# Reading a nanobody's interface with a bacterial PepSY domain protein

The target, a bacterial PepSY domain-containing protein: MARTLRTCAAALVTSAAIAFTALAEAKPSNKWRVEFDGGADSDGTIVLRITPQGGMPLDATIAITDGTGENSVAKAVVKALQEQLPEDGFHVERDDGEDVLIKKKRGSADFDLEVVSNTVKGVDIDLDRE

The starting binder, a 118-residue nanobody: QVQLQESGGGLVQAGGSLRLSCAASGTTSRIDKMGWYRQAPGKEREFVATITRGGKEYYADSVKGRFTISRDNAKNTVYLQMNSLKPEDTAVYYCAVSLGRSLWDLYWGQGTQVTVSS

This is the structural model for those sequences.
């Protein structure tokens, strides 16, 4: 949530103790960007979870081999997502070499995206809703 | 058309166990994922667990390690074994199924009440 919860001059009533949660919270979107930084310094797997709003989650598993460069990681992720996601619900493409775009198709629900696990050393993953 | 019949809900003391069942009938050949959602009073319906036809299991973090989902494909029935129950698990539990590979086009059961007393 981009809006700041700065309380103004009012008493410093700390209601903040409970509202910690949601910074990393998934919010559904029609499009997500997956940004990769770095190449693989190990064998490993990346697991991404796609959850349509009101729907059921699906884990996509991507195997990465040691020495895979940043652009090749993105390419492997695109291939795995195209194979594992329902084709009539999602369009997946590579953007700028090292980014992956995941877009819902017409008639599908907006979706949440999360990184369930990443065991590939050297590869950092950032998610951005678009 | 798919019909879903839940059973196994009830009242149980904290720390106890319950097993929910949901039998699907009707045009069941296209069912892929079967699962459970729950809704506590005043809260939104939340995901609990699903299982694919091939047996892959998904769990919400709040139930992982305590609940186990399973299915019997021959009976078109999904089960939820709920162990180490807490008062926070009190909710109406709904069975849901997906058709084909869709993740969002779901059929829903009528729900069964689970109440966990302290």

The site spans target Arg49 to Thr61, where a loop carrying Gly55, Met56 and Pro57 joins two strands, along with Glu83 to Phe90 and the loop around Ser108. Numbering runs sequentially along each chain, without an antibody scheme. Every structure and binding effect here comes from a model's prediction, and none is measured. Each design is compared with the parent sequence, meaning the best one so far.

## CDR1 and CDR2 along the target strand

What does K33H do? In CDR1, Lys33 rests against target Met56 and hydrogen-bonds to the backbone of target Pro57.

Result: The design is predicted to bind better and becomes the parent sequence. His33 keeps the Met56 contact without the hydrogen bond, and binder Trp104 leaves target Phe90. A compact, mostly neutral ring may suit this greasy spot better than a charged chain.

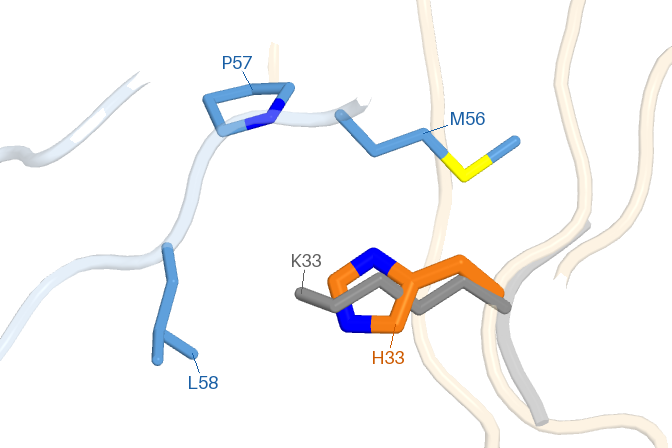
K33H beside target Met56, Pro57 and Leu58, with the old side chain gray, the new one orange and target residues blue. In every panel, a dashed line is a polar contact in that particular model; the discussion ignores those that don't recur across predictions.

How does Y58K fare? Tyr58 in CDR2 lies across target Pro57, Leu58 and Asp59, hydrogen-bonding to the Asp59 backbone.

Result: Predicted affinity is far lower, and the model cannot place the binder reliably. Although an aspartate is nearby, a flexible, charged lysine probably makes a poor cover for the proline.

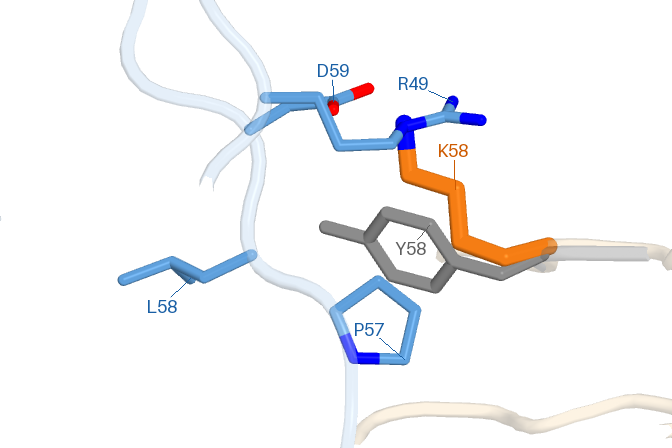
Y58K overlaid on the parent's pose, with target Arg49, Pro57, Leu58 and Asp59.

What about R30S+D32E+Y58V? The same tyrosine is replaced, along with CDR1 residues Arg30 and Asp32, which have no lasting hold on the target.

Result: This design ranks higher and is the new parent sequence. Val58 meets target Arg49, Pro57 and Asp59, while Ser30 and Glu32 remain unengaged. Binder Thr50 moves from target Met56 to Pro57, and binder Lys56 loses a salt bridge to Asp59. Nonpolar contact may be enough at position 58, though the gain belongs to the replacements as a group.

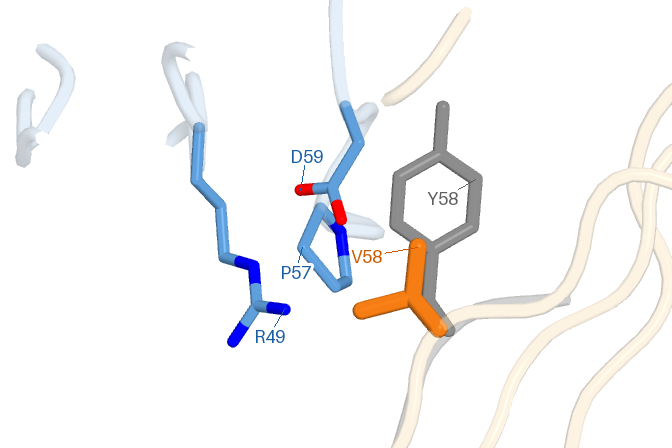
Y58V with target Arg49, Pro57 and Asp59, the earlier binder overlaid on the new pose.

## CDR3 and the proline patch

What follows from R101D+L103V? Arg101 hydrogen-bonds to the backbone of target Leu85 and touches Pro86. Leu103 nestles among target Pro52, Leu58 and Pro86, and its backbone bonds to that of Met56.

Result: The pair is predicted to diminish binding and is dropped. The binder shifts, and Asp101 lies near target Asp88, another negative charge. Val103 retains the backbone bond and Leu58 but reaches neither proline. Repulsion and lost packing could both contribute.

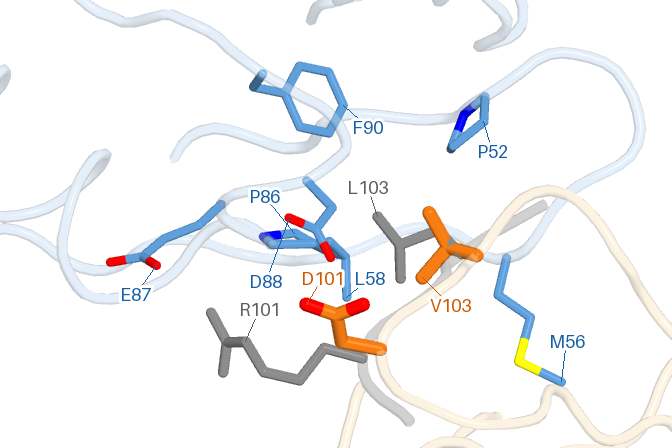
R101D+L103V with target Pro52, Met56, Leu58, Pro86, Glu87, Asp88 and Phe90.

How does the interface respond to W104N? The binder's tryptophan lies against target Pro52, Pro86, Gly89 and Phe90.

Result: By the model, this design is much less likely to bind. Asn104 only grazes target Pro52 and nearby loops, and binder Arg101 loses its bond to Leu85. A small amide presumably cannot stand in for a broad ring on this nonpolar surface.

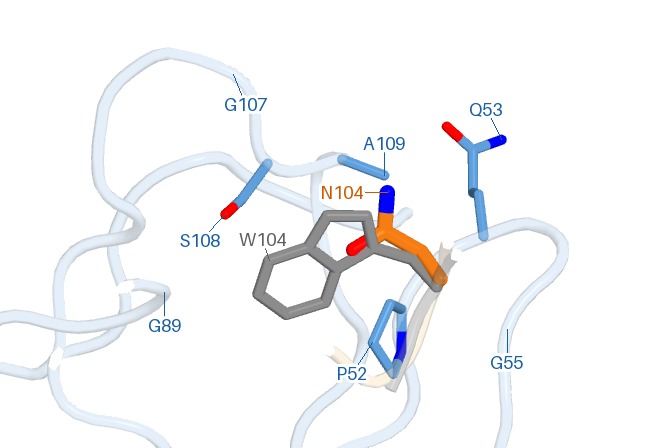
W104N with target Pro52, Gln53, Gly55, Gly89, Ser108 and Ala109.

What happens with R53S+S98A? Neither Arg53 in CDR2 nor Ser98 in CDR3 makes a consistent contact with the target.

Result: Predicted affinity is higher, and both replacements enter the parent sequence. Ser53 stays clear, and Ala98 just brushes target Met56. Binder Lys56 gains a bond to the backbone of target Asp59, while His33 leaves Met56. These small shifts do not clearly explain the gain.

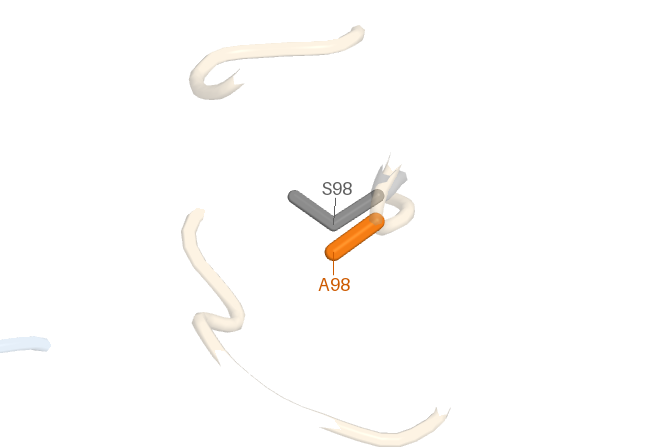
S98A, with no target residue close enough to be drawn.

Now, what of G35L+L103M+L106F? Binder Gly35 skims target Met56, Leu103 sits between the target prolines, and Leu106 covers target Gly55 and Met56.

Result: The design ranks far lower, with no dependable binding arrangement. Extra bulk around Met56 may crowd the loop, but no single replacement can be blamed.

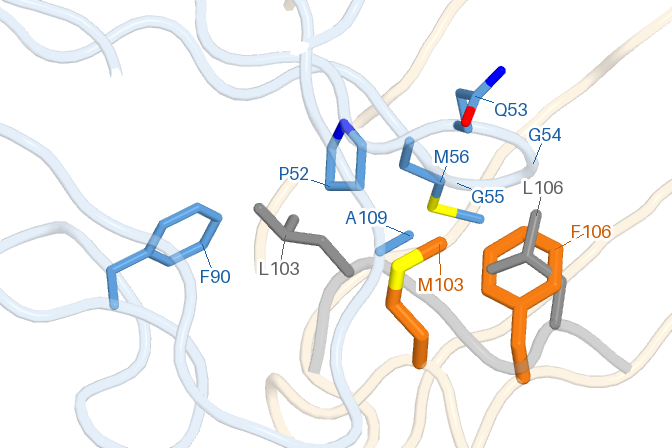
L103M+L106F overlaid on the parent's pose, with target Pro52, Gly55, Met56 and Phe90.

And L103D+L106Y? These replace the same leucines, one against target Pro52, Leu58 and Pro86, the other against Gly55 and Met56.

Result: The design is predicted to bind much worse, and again no convincing complex emerges. Burying a carboxylate among nonpolar side chains is probably costly, and the tyrosine may add crowding.

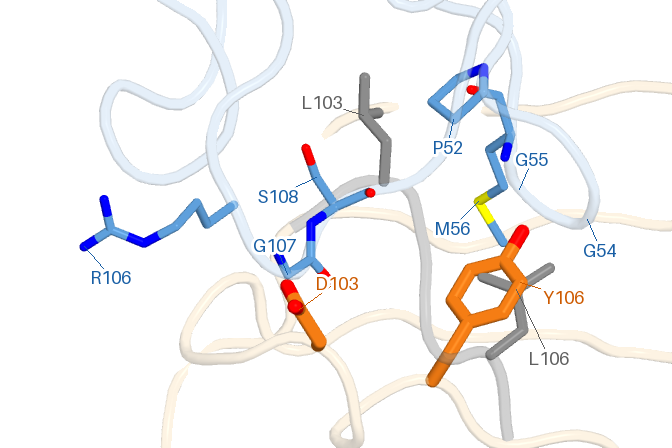
L103D+L106Y overlaid on the parent's pose, with target Pro52, Gly55, Met56 and Ser108.

What does L103H do alone? Here only the leucine touching target Pro52, Leu58 and Pro86 changes.

Result: It is predicted to diminish binding sharply. His103 keeps Leu58 but loses both prolines and the backbone bond to Met56. Binder Arg101 also gives up the parent's bonds to target Glu83 and Glu87, and Trp104 leaves Pro86. A flat, polar ring seems to fit badly enough to unsettle its neighbours.

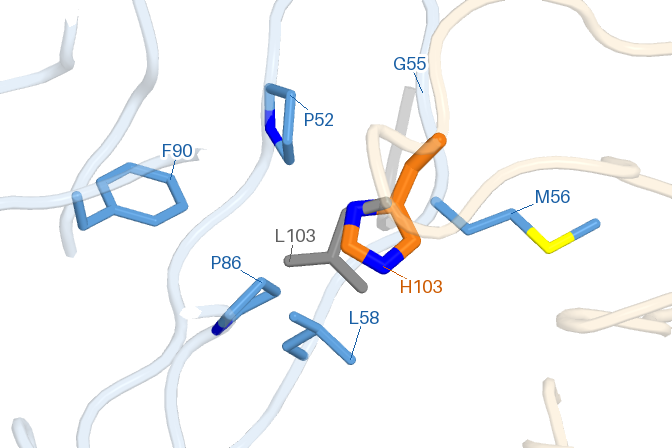
L103H with target Pro52, Met56, Leu58, Pro86 and Phe90.

## Around target Met56, Pro57 and Leu58

How does H33R+A98N compare? In the parent sequence, His33 leans on target Leu58 and Ala98 lightly touches target Met56.

Result: Predicted affinity is much lower. Arg33 contacts Met56 instead of Leu58, and Asn98 still only grazes Met56. Binder Leu103 also loses Leu58, and Arg101 loses Glu83 and Pro86. Larger, more polar residues here may disturb the seating of CDR3.

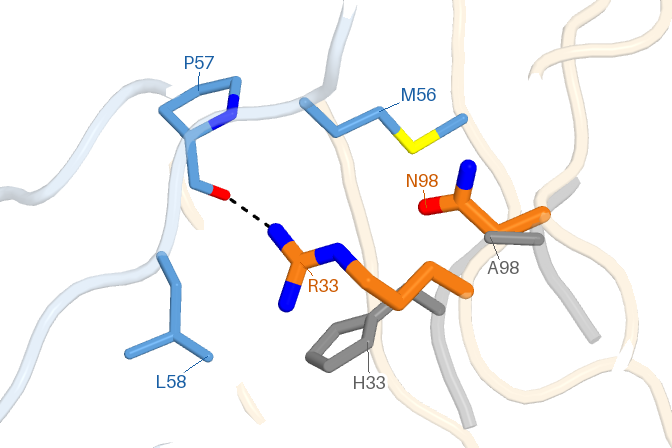
H33R+A98N with target Met56, Pro57 and Leu58.

What is the effect of T50I? Thr50 in CDR2 sits against target Pro57.

Result: The design ranks lower. Ile50 touches both Pro57 and Met56, but binder Arg101 loses its salt bridge to target Glu87. The larger side chain may nudge the binder, trading a distant interaction for a local one.

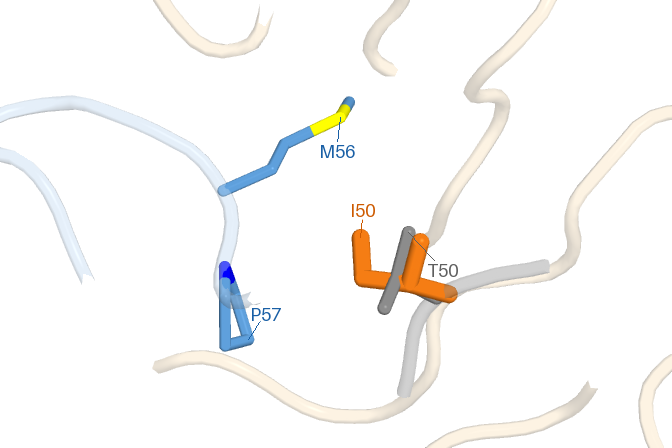
T50I with target Met56 and Pro57.

Where does S29Y+H33V lead? Binder Ser29 has no regular partner on the target, while His33 contacts Leu58.

Result: The model finds this design far less likely to bind and settles on no trustworthy pose. Valine may be too short to replace the ring, though Tyr29 could also alter CDR1.

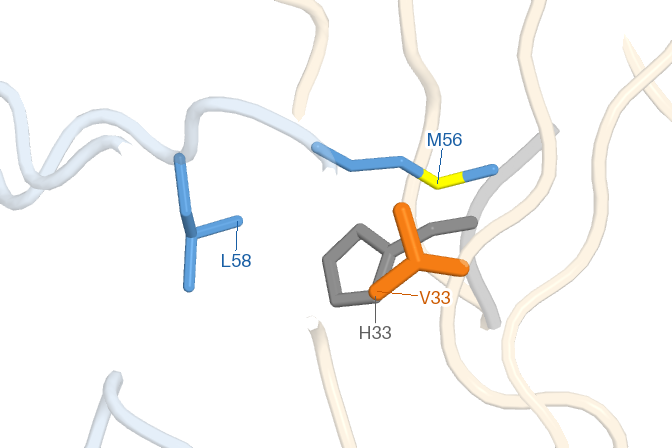
H33V with target Met56 and Leu58.

And S29Y+H33R? The same free serine changes, but the histidine on target Leu58 now becomes arginine.

Result: This design is predicted to bind worse than the parent sequence. Tyr29 stays unengaged, and Arg33 reaches target Met56 and Leu58. With Tyr29 present, arginine costs less than valine, perhaps because its longer chain can still lie along these residues.

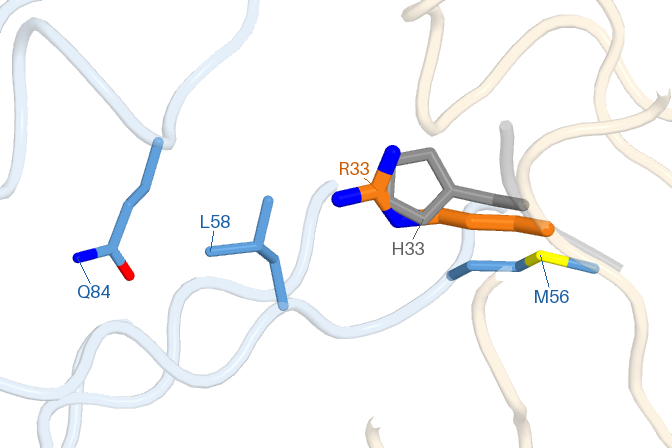
H33R with target Met56, Leu58 and Gln84.

What comes of H33G+V58Y? This removes the ring touching target Leu58 and restores tyrosine where binder Val58 meets target Pro57 and Asp59.

Result: Predicted affinity is lower. Tyr58 spreads over target Arg49, Pro57, Leu58 and Asp59 and regains its hydrogen bond, but Gly33 hardly reaches Met56. Binder Arg101 loses Glu83 and Glu87. The tyrosine's broader contact may not make up for those losses, although the two replacements are not separated.

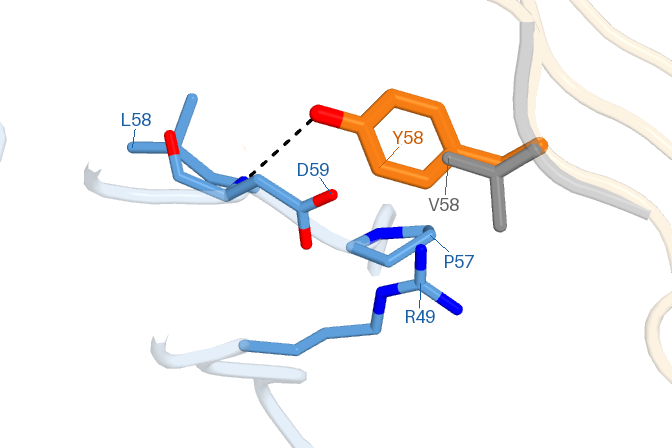
V58Y with target Arg49, Pro57, Leu58 and Asp59, the earlier binder overlaid on the new pose.

What does L103G do? It removes the binder side chain lodged among target Pro52, Leu58 and Pro86.

Result: The design ranks far lower. Gly103 keeps the backbone bond to target Met56 but none of the packing. Binder Arg101 again loses Glu83 and Glu87, and Trp104 loses Pro86. The backbone bond alone appears insufficient to seat CDR3.

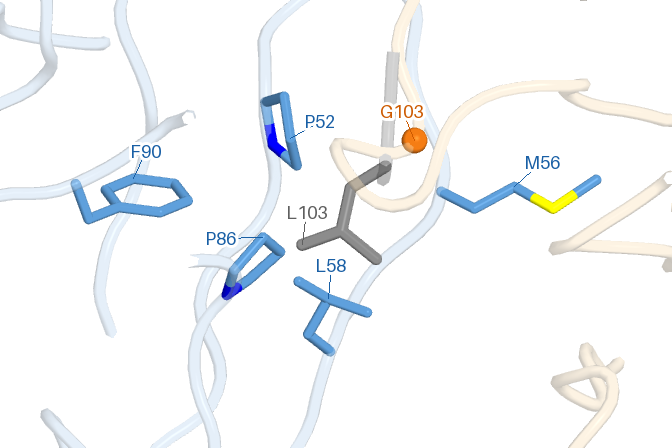
L103G with target Pro52, Met56, Leu58, Pro86 and Phe90.

## The interface as a whole

The best design carries R30S+D32E+K33H+R53S+Y58V+S98A. It is predicted to bind far better than the starting nanobody, with moderate confidence in the modelled interface.

Its sequence: QVQLQESGGGLVQAGGSLRLSCAASGTTSSIEHMGWYRQAPGKEREFVATITSGGKEVYADSVKGRFTISRDNAKNTVYLQMNSLKPEDTAVYYCAVALGRSLWDLYWGQGTQVTVSS

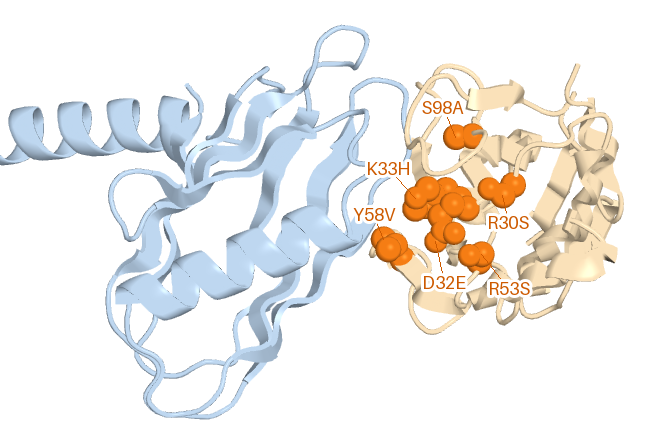
The final complex, with the target pale blue, the binder pale orange and side chains that differ from the start as orange spheres.

The predictions favor a nonpolar CDR3 core: leucine at binder position 103 among target Pro52, Leu58 and Pro86, and tryptophan at 104 reaching toward Phe90. Beside them, Arg101 bonds to the target's Glu83 and Gln84 backbones and pairs with Glu87, on an acidic edge that likely suits a positive charge.

Along the target's Gly55 to Thr61 stretch, the predictions favor histidine at binder position 33, threonine at 50, a nonpolar contact such as valine at 58 and leucine at 106. Binder Tyr37, Phe47 and Lys56 add contacts there, though their replacement is untested. The predictions argue against shrinking or adding polarity at 103 and 104, against lysine at 58 and, less certainly, against an acid at 101 or extra bulk around target Met56.